Interviewer: What is the target?

Designer: An Mga helix-turn-helix domain-containing protein from Staphylococcus, possibly just one domain of it. The site spans helices and loops, mixing aromatic, polar and charged side chains. Every structure and outcome here is computed by a prediction model, not measured.

Interviewer: The target sequence is MLIDKLEDYSIQIAELNRRKIRRQIEHLLKNVNLPSPLQHEFYKSQKAYILRVHIQKQALPYLLSFLSFHRITIYQVIRTKFENELFAIDQLAHIERRFDFYIDGLTDPFIKDKVIEVLHQGTKLQMKYTLRKNVLSLTSTLEDVGAILSLLSRHHIDIYQAYAPSQPQAHITRIS

The starting minibinder, which receives all the mutations, is NLEKKLKKMSIEELFKLYRRFRRAMYKAARELRKAKKAAAKNPSPDLEKKIKKLEKMIKKLEKILDMIKDVIFEKMS

Folding the sequences together gives this model.
């Protein structure tokens, strides 16, 4: 039963500045069958084009998987109220950065072990990572975030945020 | 036939069923972790049997989850 309230999520998508891509997403979102109400809008924030969706949290991972299935490349996903933490502009999608993945249930040792196992199998590379509460931090590129989201989803792991913070400790500049 | 039943369910019913089965899989996984810890301390044939049963249950639940998700994606289109 989907009884939770709706939340706003900001999704950075590759080439969203192109009208063709926006029209493709518009068509997909108008026709999608979800057990949650869905509202969306496109806008530009901090020189990045953003898809904002108004959706129940439980439905968000399925929407992300649906978009990826239709070849929409997702760069980042964050709750809109934290959008100012979004890695602002980087047209070089292949550059490695520290990404934070917010994973439902990651404090459970089984889910934690499953996530690590899946990433090692799926990437075939040793991955430097850190874990804190429900947050997995690892080095990735914008290009690879969508693949990581898809990989974890195939193993029934719900992700509700994935983004590269603009600064690890942005408060330093704000203090002065 | 489970697949046939799933295809007749609404998308809302499928999401609820998916979450129910995933919760069952997590519960079985926690029991498996407990059993493996106990077996590491005091190995026994009973614990090994329990571990194998739980591993089979988890694999079955994962297959059911895969099937439910396939139907969900079919209906989302």
């Amino acid at each position: 039963m989907l009884i939770d309230k709706l939340e706003d999520y900001s999704i950075q998508i590759a080439e969203l500045n192109r009208r063709k891509i926006r029209r493709q997403i518009e068509h997909l979102l108008k026709n999608v069958n979800l057990p949650s109400p869905l509202q969306h809008e496109f806008y530009k924030s901090q020189k990045a084009y953003i898809l904002r969706v108004h959706i129940q949290k439980q439905a968000l991972p399925y929407l992300l998987s649906f978009l990826s299935f239709h070849r929409i490349t997702i760069y980042q996903v964050i709750r809109t109220k934290f959008e100012n933490e979004l890695f602002a502009i980087d047209q070089l999608a292949h550059i490695e950065r520290r990404f934070d993945f917010y994973i439902d249930g990651l404090t459970d040792p089984f889910i934690k072990d499953k996530v690590i196992e899946v990433l090692h199998q799926g990437t075939k590379l040793q991955m430097k990572y850190t874990l804190r509460k429900n947050v997995l931090s690892l080095t990735s590129t914008l290009e690879d975030v969508g693949a990581i989201l898809s990989l974890l989803s195939r193993h029934h792991i719900d992700i509700y945020q994935a983004y590269a913070p603009s600064q690890p400790q942005a408060h330093i500049t704000r203090i002065s | 036939n489970l697949e046939k039943k799933l295809k007749k369910m609404s998308i809302e019913e499928l999401f609820k069923l998916y979450r129910r089965f995933r919760r069952a899989m997590y519960k079985a996984a926690r029991e498996l972790r407990k059993a493996k810890k106990a077996a590491a301390k005091n190995p026994s044939p009973d614990l090994e049997k329990k571990i194998k049963k739980l591993e089979k249950m988890i694999k079955k639940l994962e297959k059911i989850l895969d099937m439910i998700k396939d139907v969900i994606f079919e209906k989302m289109s």

Take I11->F, Y18->F and M76->W. I11 touches target N33, L34 and P35; Y18 touches target Y62 and hydrogen-bonds to H156; M76 nestles among target V32, L34, Y62 and F66.

Designer: Predicted binding is sharply reduced, with no reliable pose. Losing the tyrosine hydroxyl or crowding the methionine's pocket could each contribute.

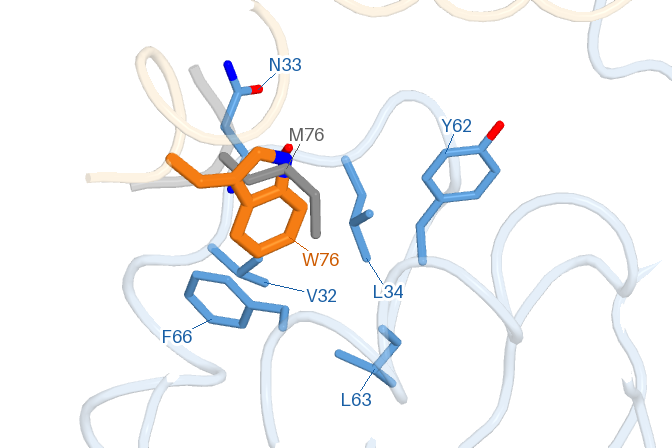
M76->W overlaid on the parent pose near target V32, L34, Y62 and F66, with the old side chain gray, the new orange and target residues blue. Here and below, any dashes link polar atoms that lie close in one sampled model; the discussion ignores those that don't recur across predictions.

Interviewer: What about L65->T, K75->N and M76->F? L65 rests on target H156, while the backbones of K75 and M76 hydrogen-bond to target N33.

Designer: These are predicted to be very damaging, and the binder's placement becomes uncertain. Position 76 may prefer a flexible chain to a ring, though neither aromatic replacement comes alone.

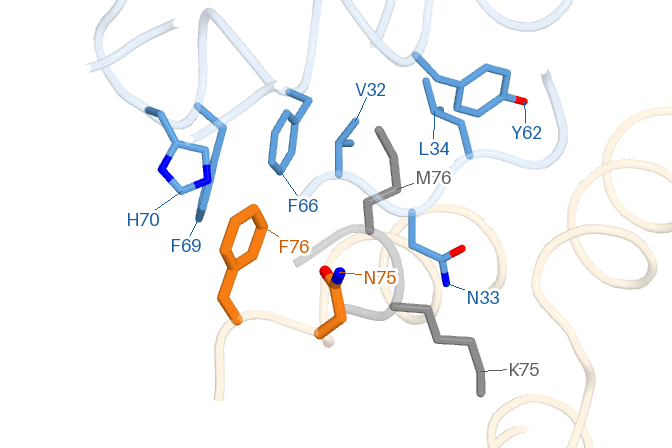
M76->F and K75->N overlaid on the parent pose near target N33, Y62 and F66.

Interviewer: And F73->H, where the helix 3 phenylalanine lies against target S65?

Designer: Predicted affinity is much higher, so this becomes the parent sequence. Histidine hydrogen-bonds to target S65 and packs against F66 and F69; binder K69 also bonds to that serine. A polar ring probably suits a hydroxyl bordered by aromatics.

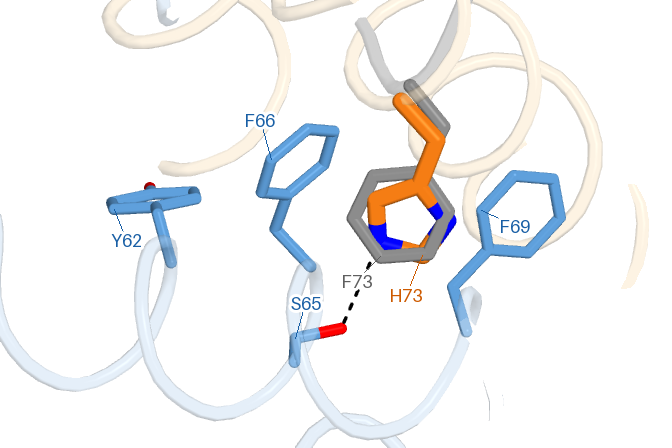
F73->H beside target S65, F66 and F69.

Interviewer: How about K7->R with I11->V? K7 has no lasting target contact, and I11 now touches only target P35.

Designer: The pair is predicted to weaken binding greatly, leaving no dependable pose. The contacts don't explain so large an effect from such conservative mutations.

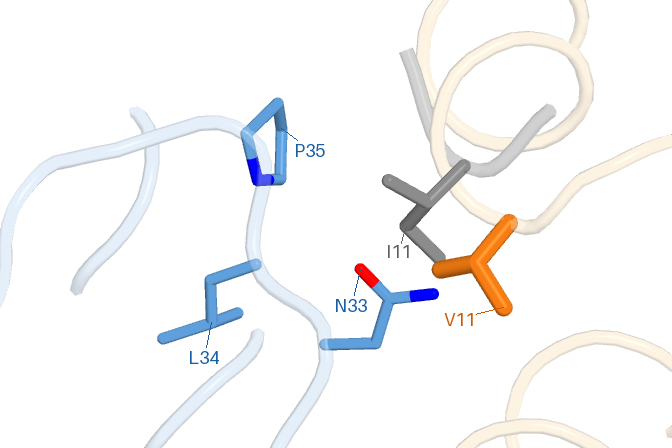
I11->V near target N33, L34 and P35.

Interviewer: What does Y26->N do? This helix 2 tyrosine packs against target F110 and I111.

Designer: Predicted affinity is far lower. Asparagine merely grazes target D108, and binder Y18 loses target Y62 and H156. Removing the ring seems to disturb the fit well beyond its own patch.

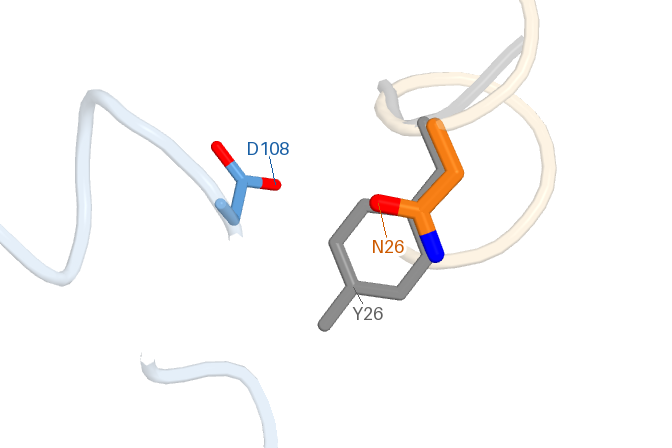
Y26->N near target D108, with the old binder overlaid on the new pose.

Interviewer: Consider Y18->H and R22->E. Both original residues hydrogen-bond to target H156, and R22 forms a salt bridge with target D158.

Designer: Predicted binding is heavily reduced, without a credible pose. Glutamate would likely repel the aspartate, and histidine may not reach as tyrosine does.

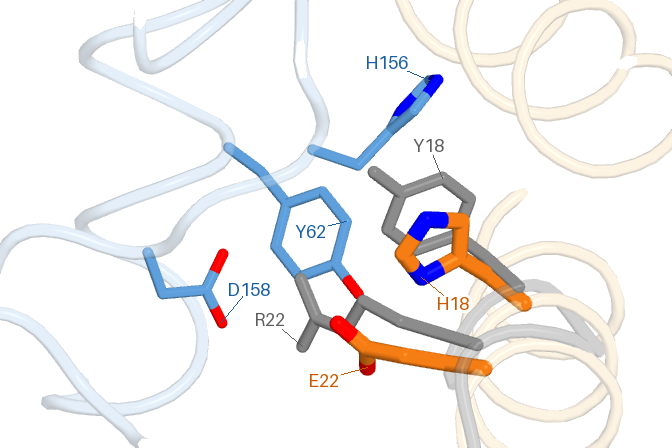
Y18->H and R22->E overlaid on the parent pose near target Y62, H156 and D158.

Interviewer: Suppose Y26->N comes with A29->G, when both original residues touch target F110?

Designer: That is predicted to be advantageous, and both enter the parent sequence. N26 now packs against target F110 and I111, G29 only brushes F110, and binder S77 hydrogen-bonds to target H70. Glycine makes the difference in this background, perhaps by letting the helix approach closely enough for the shorter asparagine.

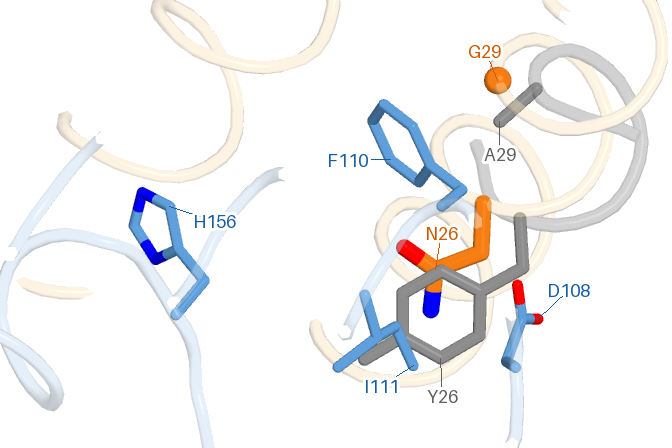
Y26->N and A29->G beside target D108, F110 and I111.

Interviewer: Next come Y18->R, R30->K and D66->E. Y18 and D66 hydrogen-bond to target H156, and R30 pairs with target D108.

Designer: Predicted affinity drops steeply, and no pose is trustworthy. Positions 30 and 66 keep their charges, so altered geometry or the missing tyrosine ring may be responsible.

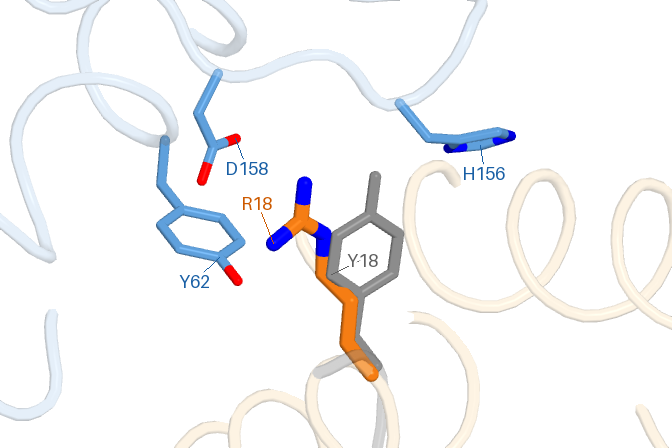
Y18->R overlaid on the parent pose near target Y62, H156 and D158.

Interviewer: And F15->V, R33->N and H73->V? F15 covers target L34, P35 and Y62; R33 touches target P109 and pairs with D113; H73 bonds to target S65.

Designer: The variant is predicted to weaken binding severely. The binder shifts: V15 keeps target P35 and Y62, V73 keeps only target F69, and position 33 disengages. Binder Y18 loses its partners too. Shorter side chains and the lost serine bond are plausible causes.

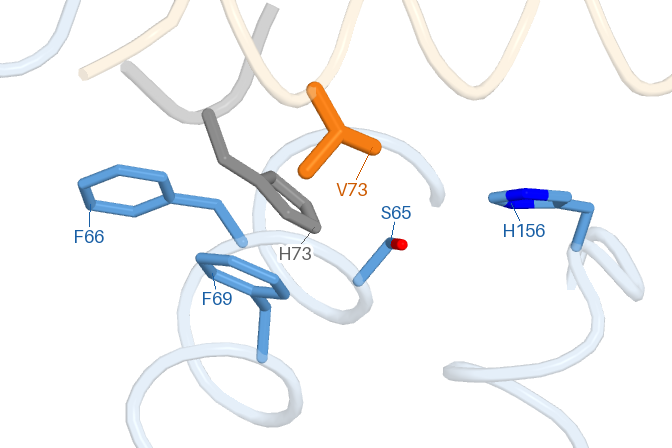
H73->V near target S65, F66 and F69.

Interviewer: What of N1->S, F15->M and R33->V? N1 has no stable target contact, while F15 and R33 sit as just described.

Designer: Predicted binding is improved, and all three join the parent sequence. S1 stays free, M15 touches target P35 and Y62, and V33 trades the salt bridge for packing on target P109 and F110. Binder I58 also reaches F110. Better nonpolar coverage may help, but no single mutation can take credit.

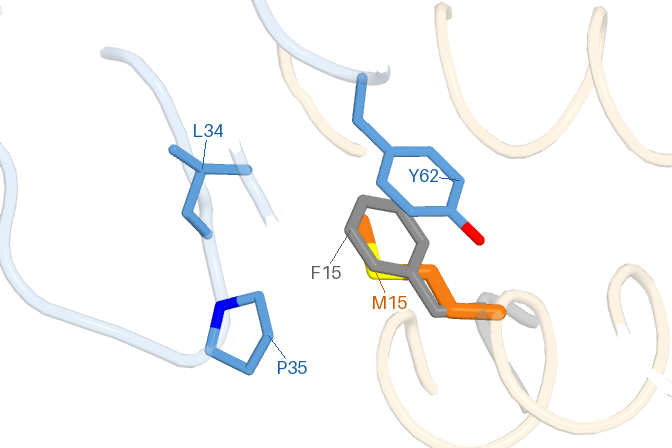
F15->M near target L34, P35 and Y62.

Interviewer: Then I11->T with L65->S? I11 now contacts target N33, and L65 still leans on target H156.

Designer: They are predicted to be highly damaging. T11 touches target P35, S65 on the binder loses contact, and binder Y18 leaves target Y62 and H156. Leucine may help seat that histidine.

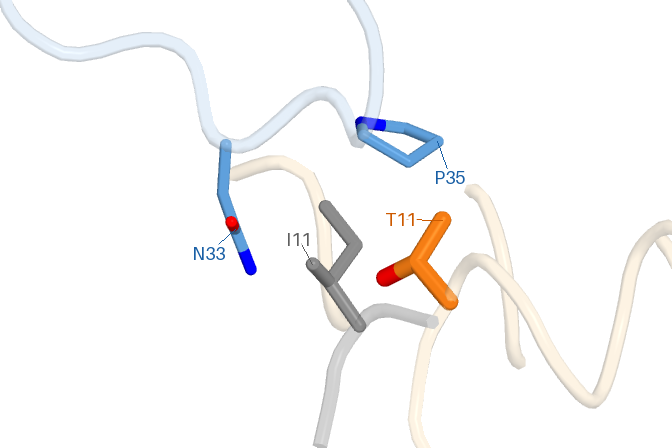
I11->T near target N33 and P35.

Interviewer: How do N26->F, K69->N and K75->T fare? N26 touches target F110 and I111, K69 bonds to target S65, and K75's backbone bonds to target N33.

Designer: Predicted affinity is much lower, and the pose moves. F26 retains its neighbours, but N69 only skims target Y62 and H156, T75 disengages, and binder H73 loses target S65. Disrupted helix 3 hydrogen bonding is a likely contributor.

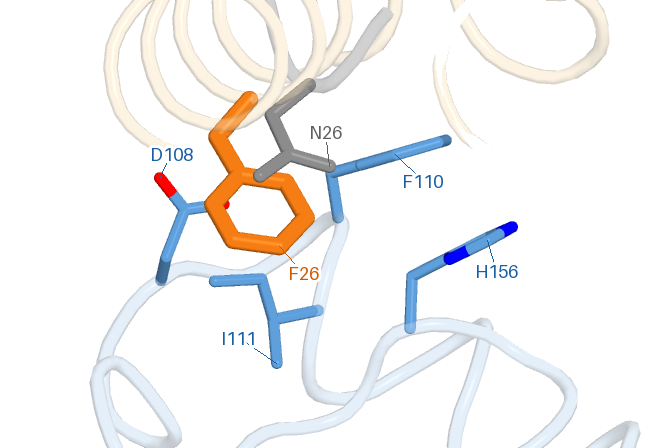
N26->F beside target F110 and I111.

Interviewer: What about G29->W, where glycine scarcely meets target F110?

Designer: Predicted binding is reduced. Tryptophan bonds to target F110's backbone and touches F110, K114 and E117, yet binder M25 and N26 lose F110. Its bulk apparently displaces useful neighbours.

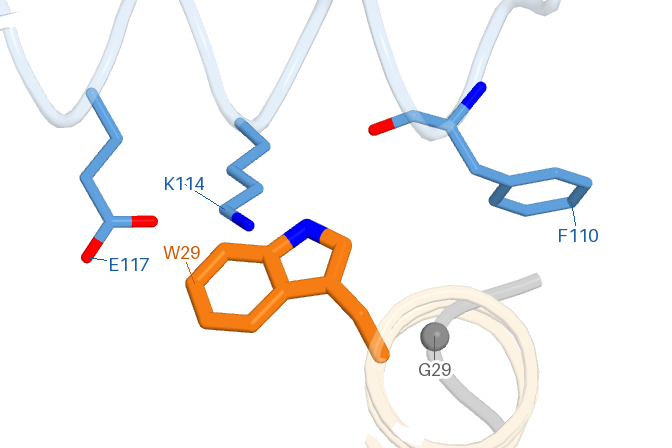
G29->W beside target F110, K114 and E117.

Interviewer: And I58->V, at helix 3's contact with target F110?

Designer: It is predicted to be tolerated, with essentially no change, so the parent sequence stays. Valine still reaches F110, suggesting the extra carbon matters little.

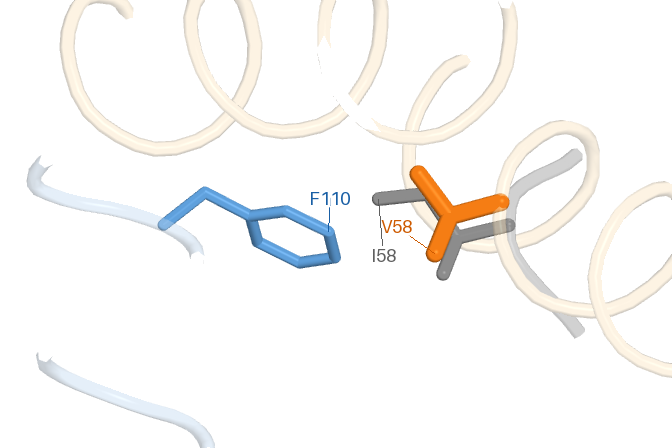
I58->V beside target F110.

Interviewer: Take Y18->F with L65->N. Both original residues pack against target H156, and Y18 also bonds to it and touches target Y62.

Designer: Predicted affinity falls a long way. In a shifted pose, F18 just brushes target Y62 and D158, N65 loses contact, and binder R22 releases target H156. That histidine seems to need both hydrogen bonding and nonpolar cover.

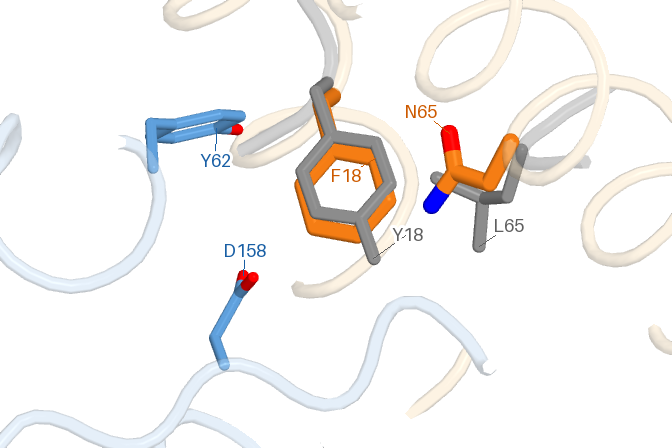
Y18->F and L65->N near target Y62 and D158, with the old binder overlaid on the new pose.

Interviewer: And R19->L with M25->E? R19 lightly touches target Y62, and M25 lies against target F110.

Designer: These are predicted to weaken binding drastically, with no convincing pose. Placing a charge against phenylalanine may be costly, though R19's part is unresolved.

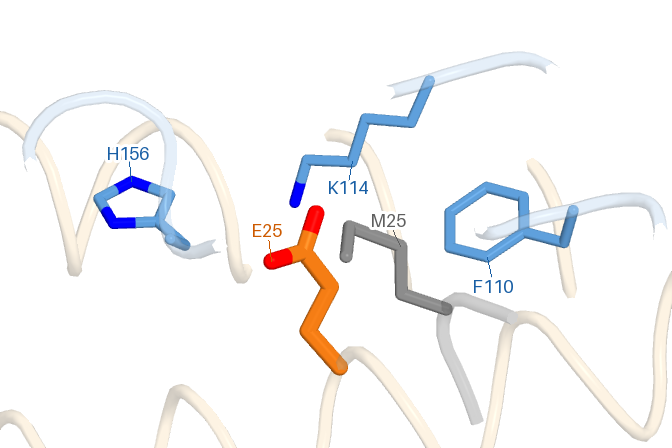
M25->E overlaid on the parent pose near target F110, K114 and H156.

Interviewer: Which design comes out best?

Designer: The one carrying N1->S, F15->M, Y26->N, A29->G, R33->V and F73->H. Its predicted binding is greatly improved over the start, with a confidently modelled interface.

Its sequence is SLEKKLKKMSIEELMKLYRRFRRAMNKAGRELVKAKKAAAKNPSPDLEKKIKKLEKMIKKLEKILDMIKDVIHEKMS

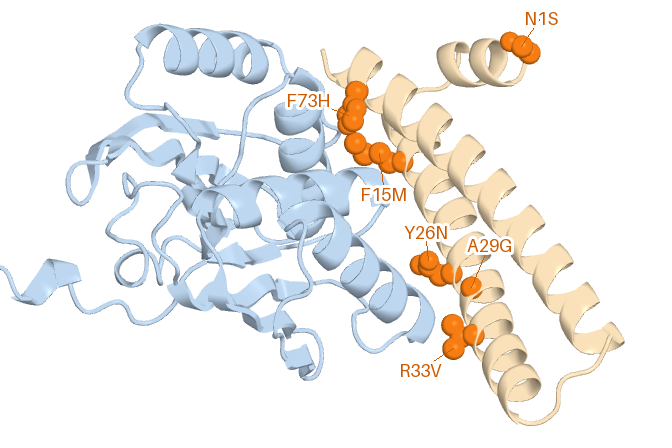
The final complex, with the target pale blue, the binder pale orange and mutated side chains as orange spheres.

Interviewer: So what does this target want?

Designer: The predictions favor surrounding target H156 with binder Y18, R22, L65 and D66, combining hydrogen bonds with packing. Target S65 suits the polar H73 and K69. Flexible, nonpolar M15 and M76 cover the region around target Y62, with I11 and E12 along the N33 to P35 loop. Target F110 takes nonpolar M25, V33 and either isoleucine or valine at 58, alongside N26 paired with G29. Binder R22, R30 and E62 complement target D158, D108 and K114.

The predictions argue against bulk at binder position 29, and against N26 while A29 remains. With less certainty, since those mutations come in groups, they also discourage replacing I11 or Y18, polar residues at 65, acids at 22 or 25, and aromatic rings at 76.